# Changing a minibinder against an archaeal gelsolin-like protein

The target is a gelsolin-like domain-containing protein from Archaea.

Target sequence: MDKFSKEVNNLQGIILRNGQKVTVEEKNANELFSEGQCAVFVDNTKKEIFLWKGKKSHARDRFSAAHLAENLDKREFGGAGRIIQDAKRIKKTIASSEIEDIPQGILRSSGI

Starting binder sequence: SEEELEEAFQKLIEVARFFVERGEKKVSREQLIKAFAKKLSGFSKKKQKQFAKSLWRLILDGDSDEVDPAALLKELEEN

Co-folded model of the target and the binder:
Amino acid sequence: MDKFSKEVNNLQGIILRNGQKVTVEEKNANELFSEGQCAVFVDNTKKEIFLWKGKKSHARDRFSAAHLAENLDKREFGGAGRIIQDAKRIKKTIASSEIEDIPQGILRSSGI
Amino acid sequence: SEEELEEAFQKLIEVARFFVERGEKKVSREQLIKAFAKKLSGFSKKKQKQFAKSLWRLILDGDSDEVDPAALLKELEEN
Repeated sequence: MDKFSKEVNNLQGIILRNGQKVTVEEKNANELFSEGQCAVFVDNTKKEIFLWKGKKSHARDRFSAAHLAENLDKREFGGAGRIIQDAKRIKKTIASSEIEDIPQGILRSSGI
Repeated sequence: SEEELEEAFQKLIEVARFFVERGEKKVSREQLIKAFAKKLSGFSKKKQKQFAKSLWRLILDGDSDEVDPAALLKELEEN
């Protein structure tokens, strides 16, 4: 397998919309950064968590996304991670990354 | 758990309503966090801290240290 033809950095993510967990796999940028939803992305290598809170998102989803981000930092990084909310930085990082779903076991452990 | 998260969210609604019913037009982020933590007394101290951090993260987007409880309540009750 030729590893050199592919980026190794992966982000894991989940979308929170209308009280539901929605997968990020095979979604384009418009679907990931809809203003009507929230999303959380994790870079396990850099210990960075990206918290997207769409300007039209429901407060329940914003609370759930914030809670997930804080719990992921605690459980996965011992609280040593960085939670990043800057929209431009989030979009730039995602554009240069491969995105897969956060494993279900991790989501359950984080109270989601 | 999802159940605990929903319970905490309902307590947040109760806190916002409490300030509205008292006629408060502005509350500090600190006042809001403290009242929320008090409503969470049925949770462990660890859980109280977690939910308080989640609330802080939720309200951090504003430029002001003060929150309008009526505006917050309206947001929390929207579907």

All structures and binding outcomes here are computed predictions, not laboratory observations.

## Design 1: L5Y

Problem: Does L5Y help or harm predicted binding?

Solution: It harms it greatly, so the starting binder remains the running best. In the binder's first helix, L5 rests against target F63, S64 and H67. Tyrosine keeps these neighbours and adds hydrogen bonds to target R60 and S64, but binder E2, A8 and F9 lose contact with target K21, F63 and A59, respectively. The larger ring may unseat the helix.

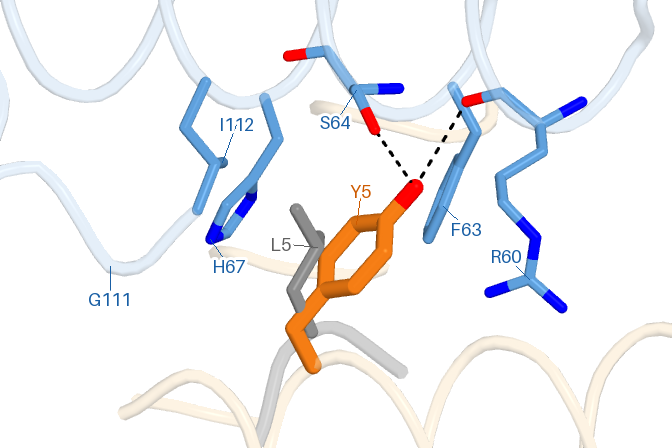
L5Y, with the old side chain gray, the new one orange, and target residues including R60, F63, S64 and H67 blue. These views use one predicted model apiece and draw its polar contacts as dashes; a bond that most other predictions lack is treated as absent in the text.

## Design 2: R57W

Problem: What is the predicted binding verdict on R57W?

Solution: Indifferent, and the change is not kept. Binder R57, in helix 3, lies against target L51, A66 and I83 and forms a salt bridge with target E70. Tryptophan retains the A66 and I83 contacts and hydrogen-bonds to E70. Binder K53 takes up the salt bridge, which may compensate.

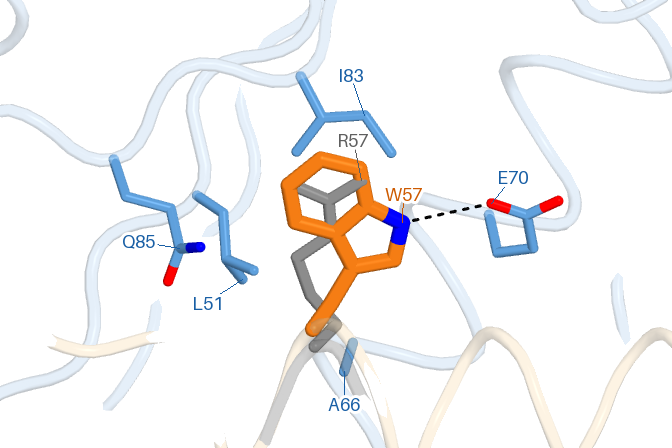
R57W beside target L51, A66, E70, I83 and Q85.

## Design 3: F9H

Problem: After F9H, is the binder expected to attach better than before?

Solution: No, it is expected to attach far less well, and F9 stays. This helix 1 phenylalanine sits against target A59, R60 and F63. The histidine design yields no reliable bound structure, so its contacts are unknown. A smaller, more polar ring plausibly suits this patch poorly.

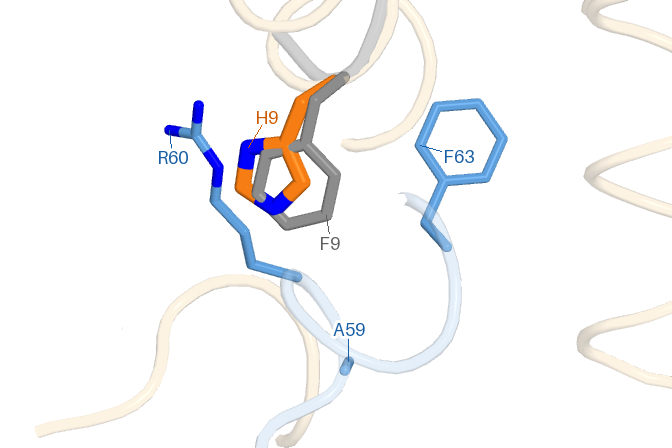
F9H with target A59, R60 and F63.

## Design 4: F51V

Problem: Does F51V improve or worsen modelled binding?

Solution: It worsens it, and the change is dropped. Binder F51, in helix 3, leans on target H67, whereas valine only grazes target F63. Binder S54 also loses its hydrogen bond to H67, and binder F36 its contact with F63. Valine seems too short to replace the ring.

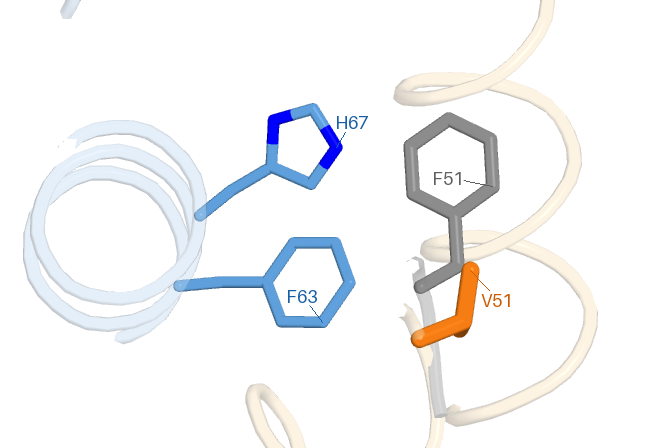
F51V near target F63 and H67.

## Design 5: S54V

Problem: Relative to the running best, would S54V be expected to raise or lower binding?

Solution: Raise it, most likely, and this design becomes the running best. Binder S54, in helix 3, touches target F63 and H67 and hydrogen-bonds to the latter. Valine gives up that bond but extends the contact to target A66 and E70, while binder Q50 and R57 gain hydrogen bonds to target N71 and Q85. Compact nonpolar filling appears to be worth more here than a hydroxyl.

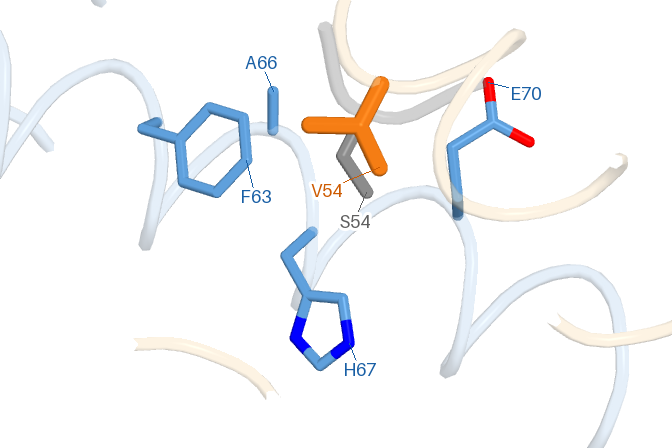
S54V among target F63, A66, H67 and E70.

## Design 6: A8E

Problem: Verdict on A8E?

Solution: Strongly detrimental to predicted binding, so A8 stays. This helix 1 alanine lies against target F63. Glutamate also reaches target H67 with a hydrogen bond, but binder F36 parts from F63 and binder R57 from target Q85. Placing a longer, charged group beside an aromatic ring probably costs more than the new bond returns.

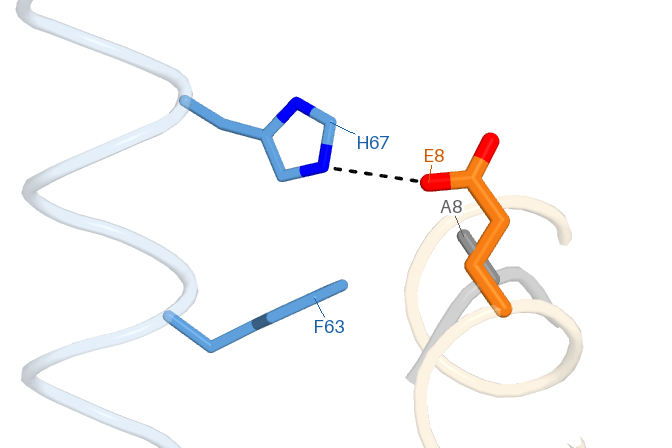
A8E beside target F63 and H67.

## Design 7: R57V

Problem: Does R57V help or harm computed binding?

Solution: Neither, really, and the running best stands. Valine keeps arginine's contact with target I83 and its backbone hydrogen bond to target Q85, but no longer reaches target A66 or E70. Binder K53 again pairs with E70, suggesting that neighbours can cover for the arginine.

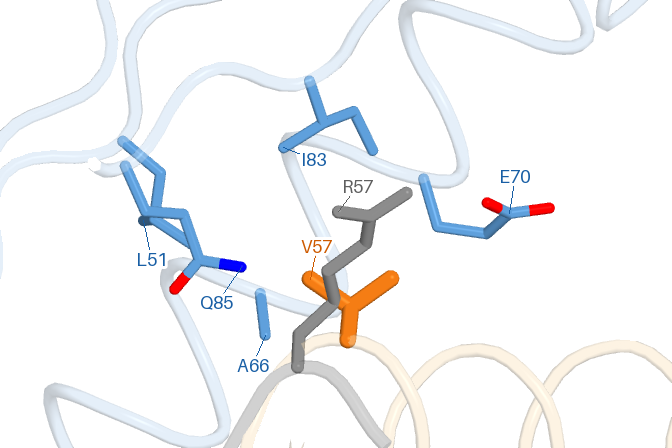
R57V with target L51, A66, E70, I83 and Q85.

## Design 8: E2N + A8S + E75T

Problem: What is the binding verdict on E2N + A8S + E75T?

Solution: Indifferent: no real difference is predicted, and none is kept. In binder helix 1, E2 has no stable partner and asparagine merely brushes target G111, while serine at position 8 preserves alanine's contact with target F63. In helix 4, threonine exchanges the salt bridge between binder E75 and target R62 for a faint touch on target A59. That bridge may be dispensable, though combined changes can mask one another.

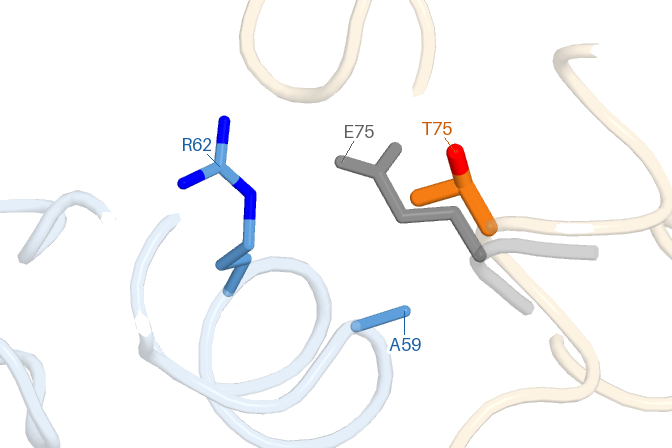
E75T near target A59 and R62.

## Design 9: F9L + R57E + L58F

Problem: After F9L + R57E + L58F, is the binder predicted to attach better?

Solution: No, about as before, so the running best is unchanged. Leucine at binder position 9 holds target F63 but loses A59 and R60. Glutamate at 57 replaces the salt bridge to target E70 with a close approach of like charges. Phenylalanine at 58, in helix 3, adds target A59 to leucine's contacts with R62 and F63. Gains and losses may cancel, but this design cannot separate them.

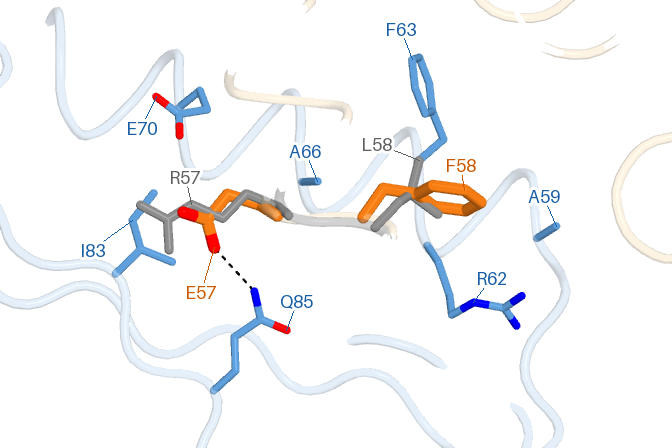
R57E + L58F with target A59, R62, F63, E70 and I83.

## Design 10: E75A

Problem: Does E75A improve or worsen predicted binding?

Solution: Neither; it looks neutral and is not carried forward. Alanine loses the salt bridge to target R62 and scarcely reaches target A59, while binder N79 gains a hydrogen bond to target H58. The bridge apparently contributes little, or is readily compensated.

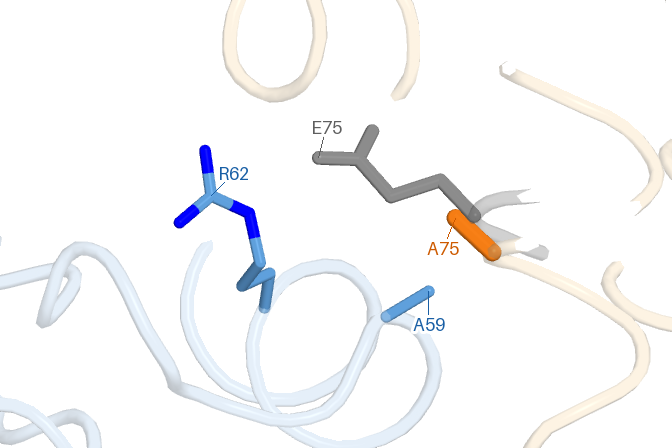
E75A beside target A59 and R62.

## Design 11: S1T + V54I + L76K

Problem: Relative to the running best, would S1T + V54I + L76K be expected to raise or lower binding?

Solution: Lower it sharply, and all are discarded. Binder position 1 has little target contact either way. Isoleucine at 54 keeps target F63, A66 and H67 but loses E70. In helix 4, L76 skims target A59 whereas lysine skims H58, and binder E75 loses its salt bridge to target R62. Crowding at 54 or positive charge near R62 could be responsible, but neither is tested alone.

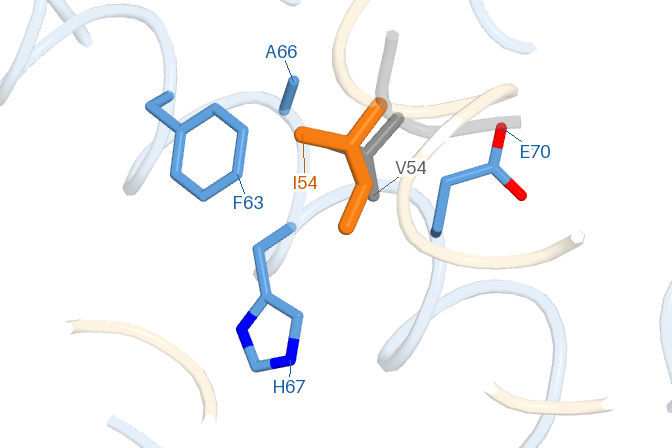
V54I among target F63, A66, H67 and E70.

## Design 12: F9Y + Q50S + R57Y

Problem: Verdict on F9Y + Q50S + R57Y?

Solution: Beneficial for predicted binding, and all three join S54V in the running best. Binder Y9 keeps a ring against target R60 and F63, loses A59, and hydrogen-bonds to the R60 backbone. In helix 3, serine at 50 bonds to target K74 where glutamine bonds to N71. Binder Y57 gives up the salt bridge to target E70 but stays against target I83, a reasonable nonpolar partner for a ring. The credit belongs to the set.

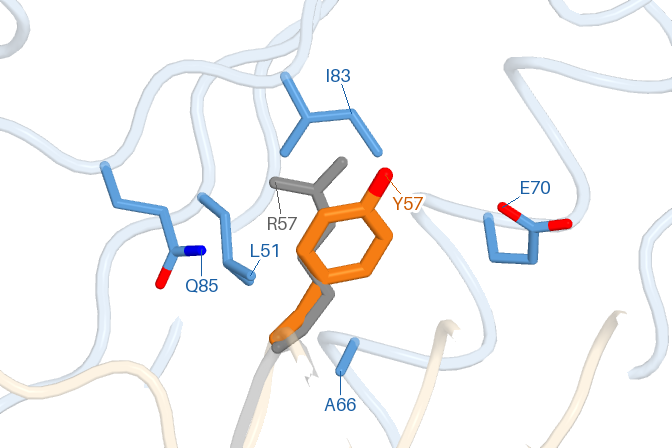
R57Y beside target L51, A66, E70, I83 and Q85.

## Design 13: N79H

Problem: Does N79H help or harm modelled binding?

Solution: Neither, really, so N79 stays. The binder's last residue has a backbone hydrogen bond with target H58, which dwindles to a glancing contact with histidine. Chain ends are often mobile, which may make this bond cheap to lose.

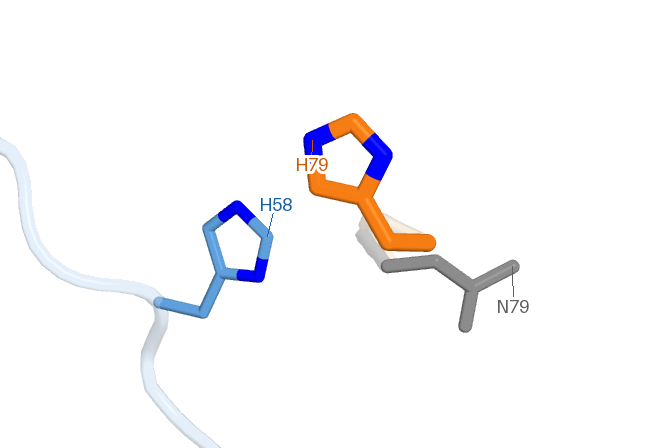
N79H near target H58.

## Design 14: F36Y

Problem: What is the computed binding verdict on F36Y?

Solution: Indifferent, and the change is not adopted. Binder F36, in helix 2, rests on target F63, which tyrosine only brushes. Binder S50 gains a hydrogen bond to target E70 as binder Y9 loses its bond to target R60, perhaps an even trade.

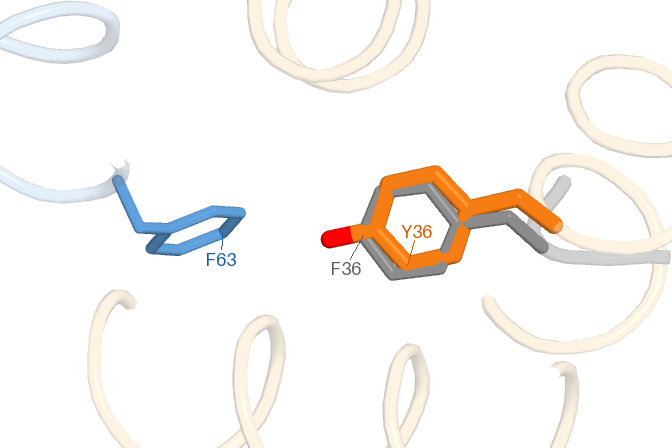
F36Y beside target F63.

## Design 15: E75Y

Problem: After E75Y, is the binder expected to attach better than before?

Solution: No, it is predicted to attach far less well, and E75 stays. Tyrosine replaces the salt bridge to target R62 with a hydrogen bond and presses against target A59 and R62. Binder V54 loses target E70, and binder Y9 its bond to target R60. Since alanine removes the same bridge harmlessly in design 10, the ring's bulk is the likelier cause.

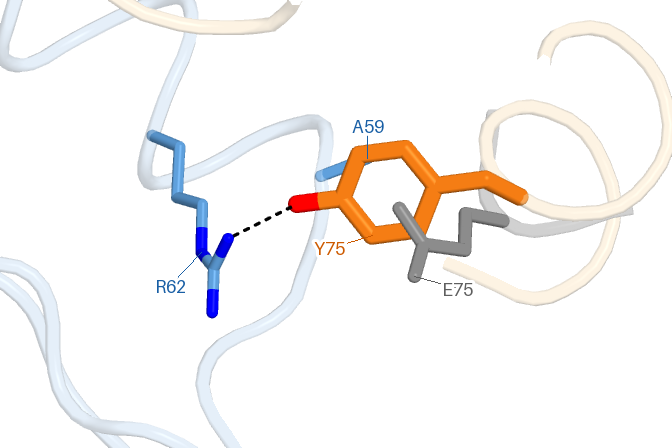
E75Y with target A59 and R62.

## Design 16: L58F

Problem: Does L58F improve or worsen predicted binding?

Solution: It improves it, and this design becomes the running best. Phenylalanine keeps leucine's contacts with target R62 and F63 and its backbone hydrogen bond to target K53, and also reaches target A59. Binder S50 gains a bond to target E70. The ring probably covers this surface more fully. In design 9, the accompanying changes or the different background may hide that benefit.

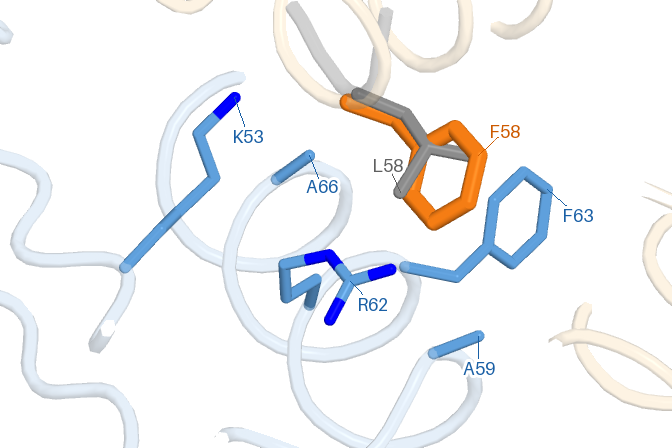
L58F among target K53, A59, R62, F63 and A66.

## Design 17: Q48R

Problem: Relative to the running best, would Q48R be expected to raise or lower binding?

Solution: Neither; predicted binding is about the same, and Q48 stays. Although this position lies in binder helix 3, neither glutamine nor arginine makes lasting contact with the target, which probably explains the tolerance.

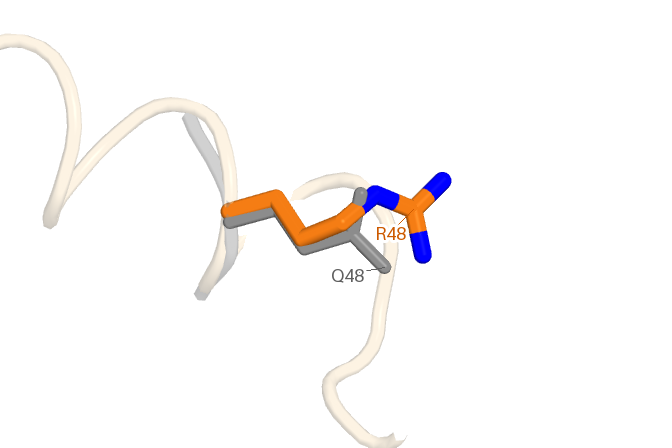
Q48R, with no target residue close enough to be drawn.

## The overall best design

Design 16 is the overall best. It carries F9Y + Q50S + S54V + R57Y + L58F and is predicted to bind far better than the starting binder, with a confidently modelled interface.

Final sequence: SEEELEEAYQKLIEVARFFVERGEKKVSREQLIKAFAKKLSGFSKKKQKSFAKVLWYFILDGDSDEVDPAALLKELEEN

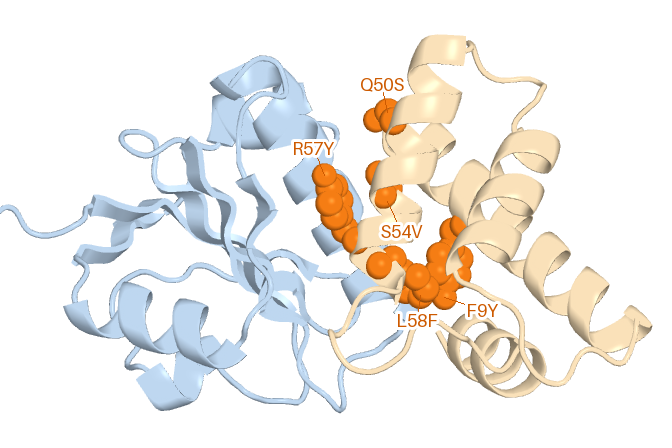
The whole final complex, with the target pale blue, the binder pale orange, and side chains that differ from the start as orange spheres.

## What this target wants from a binder

The predictions favor a closely fitted, largely nonpolar surface around target F63 and H67, supplied by binder L5, A8, Y9, L12, F36, F51, V54 and F58. Valine at 54 and phenylalanine at 58 have the clearest support, since each helps as a single change. Leucine is preferred to tyrosine at 5, a small residue suits 8, phenylalanine or tyrosine suits 9, and phenylalanine is preferred to valine at 51.

Around this core, binder S50 hydrogen-bonds to target E70 and K74, and binder Y57 covers target A66, E70 and I83, though both are favored only as a set with Y9. Position 57 accepts varied side chains, and the salt bridge from binder E75 appears optional.

The predictions argue against tyrosine at binder positions 5 and 75, glutamate at 8, histidine at 9, and the combination S1T + V54I + L76K. L5Y, A8E and E75Y all make new hydrogen bonds yet fare far worse, which suggests choosing side chains for size and fit first.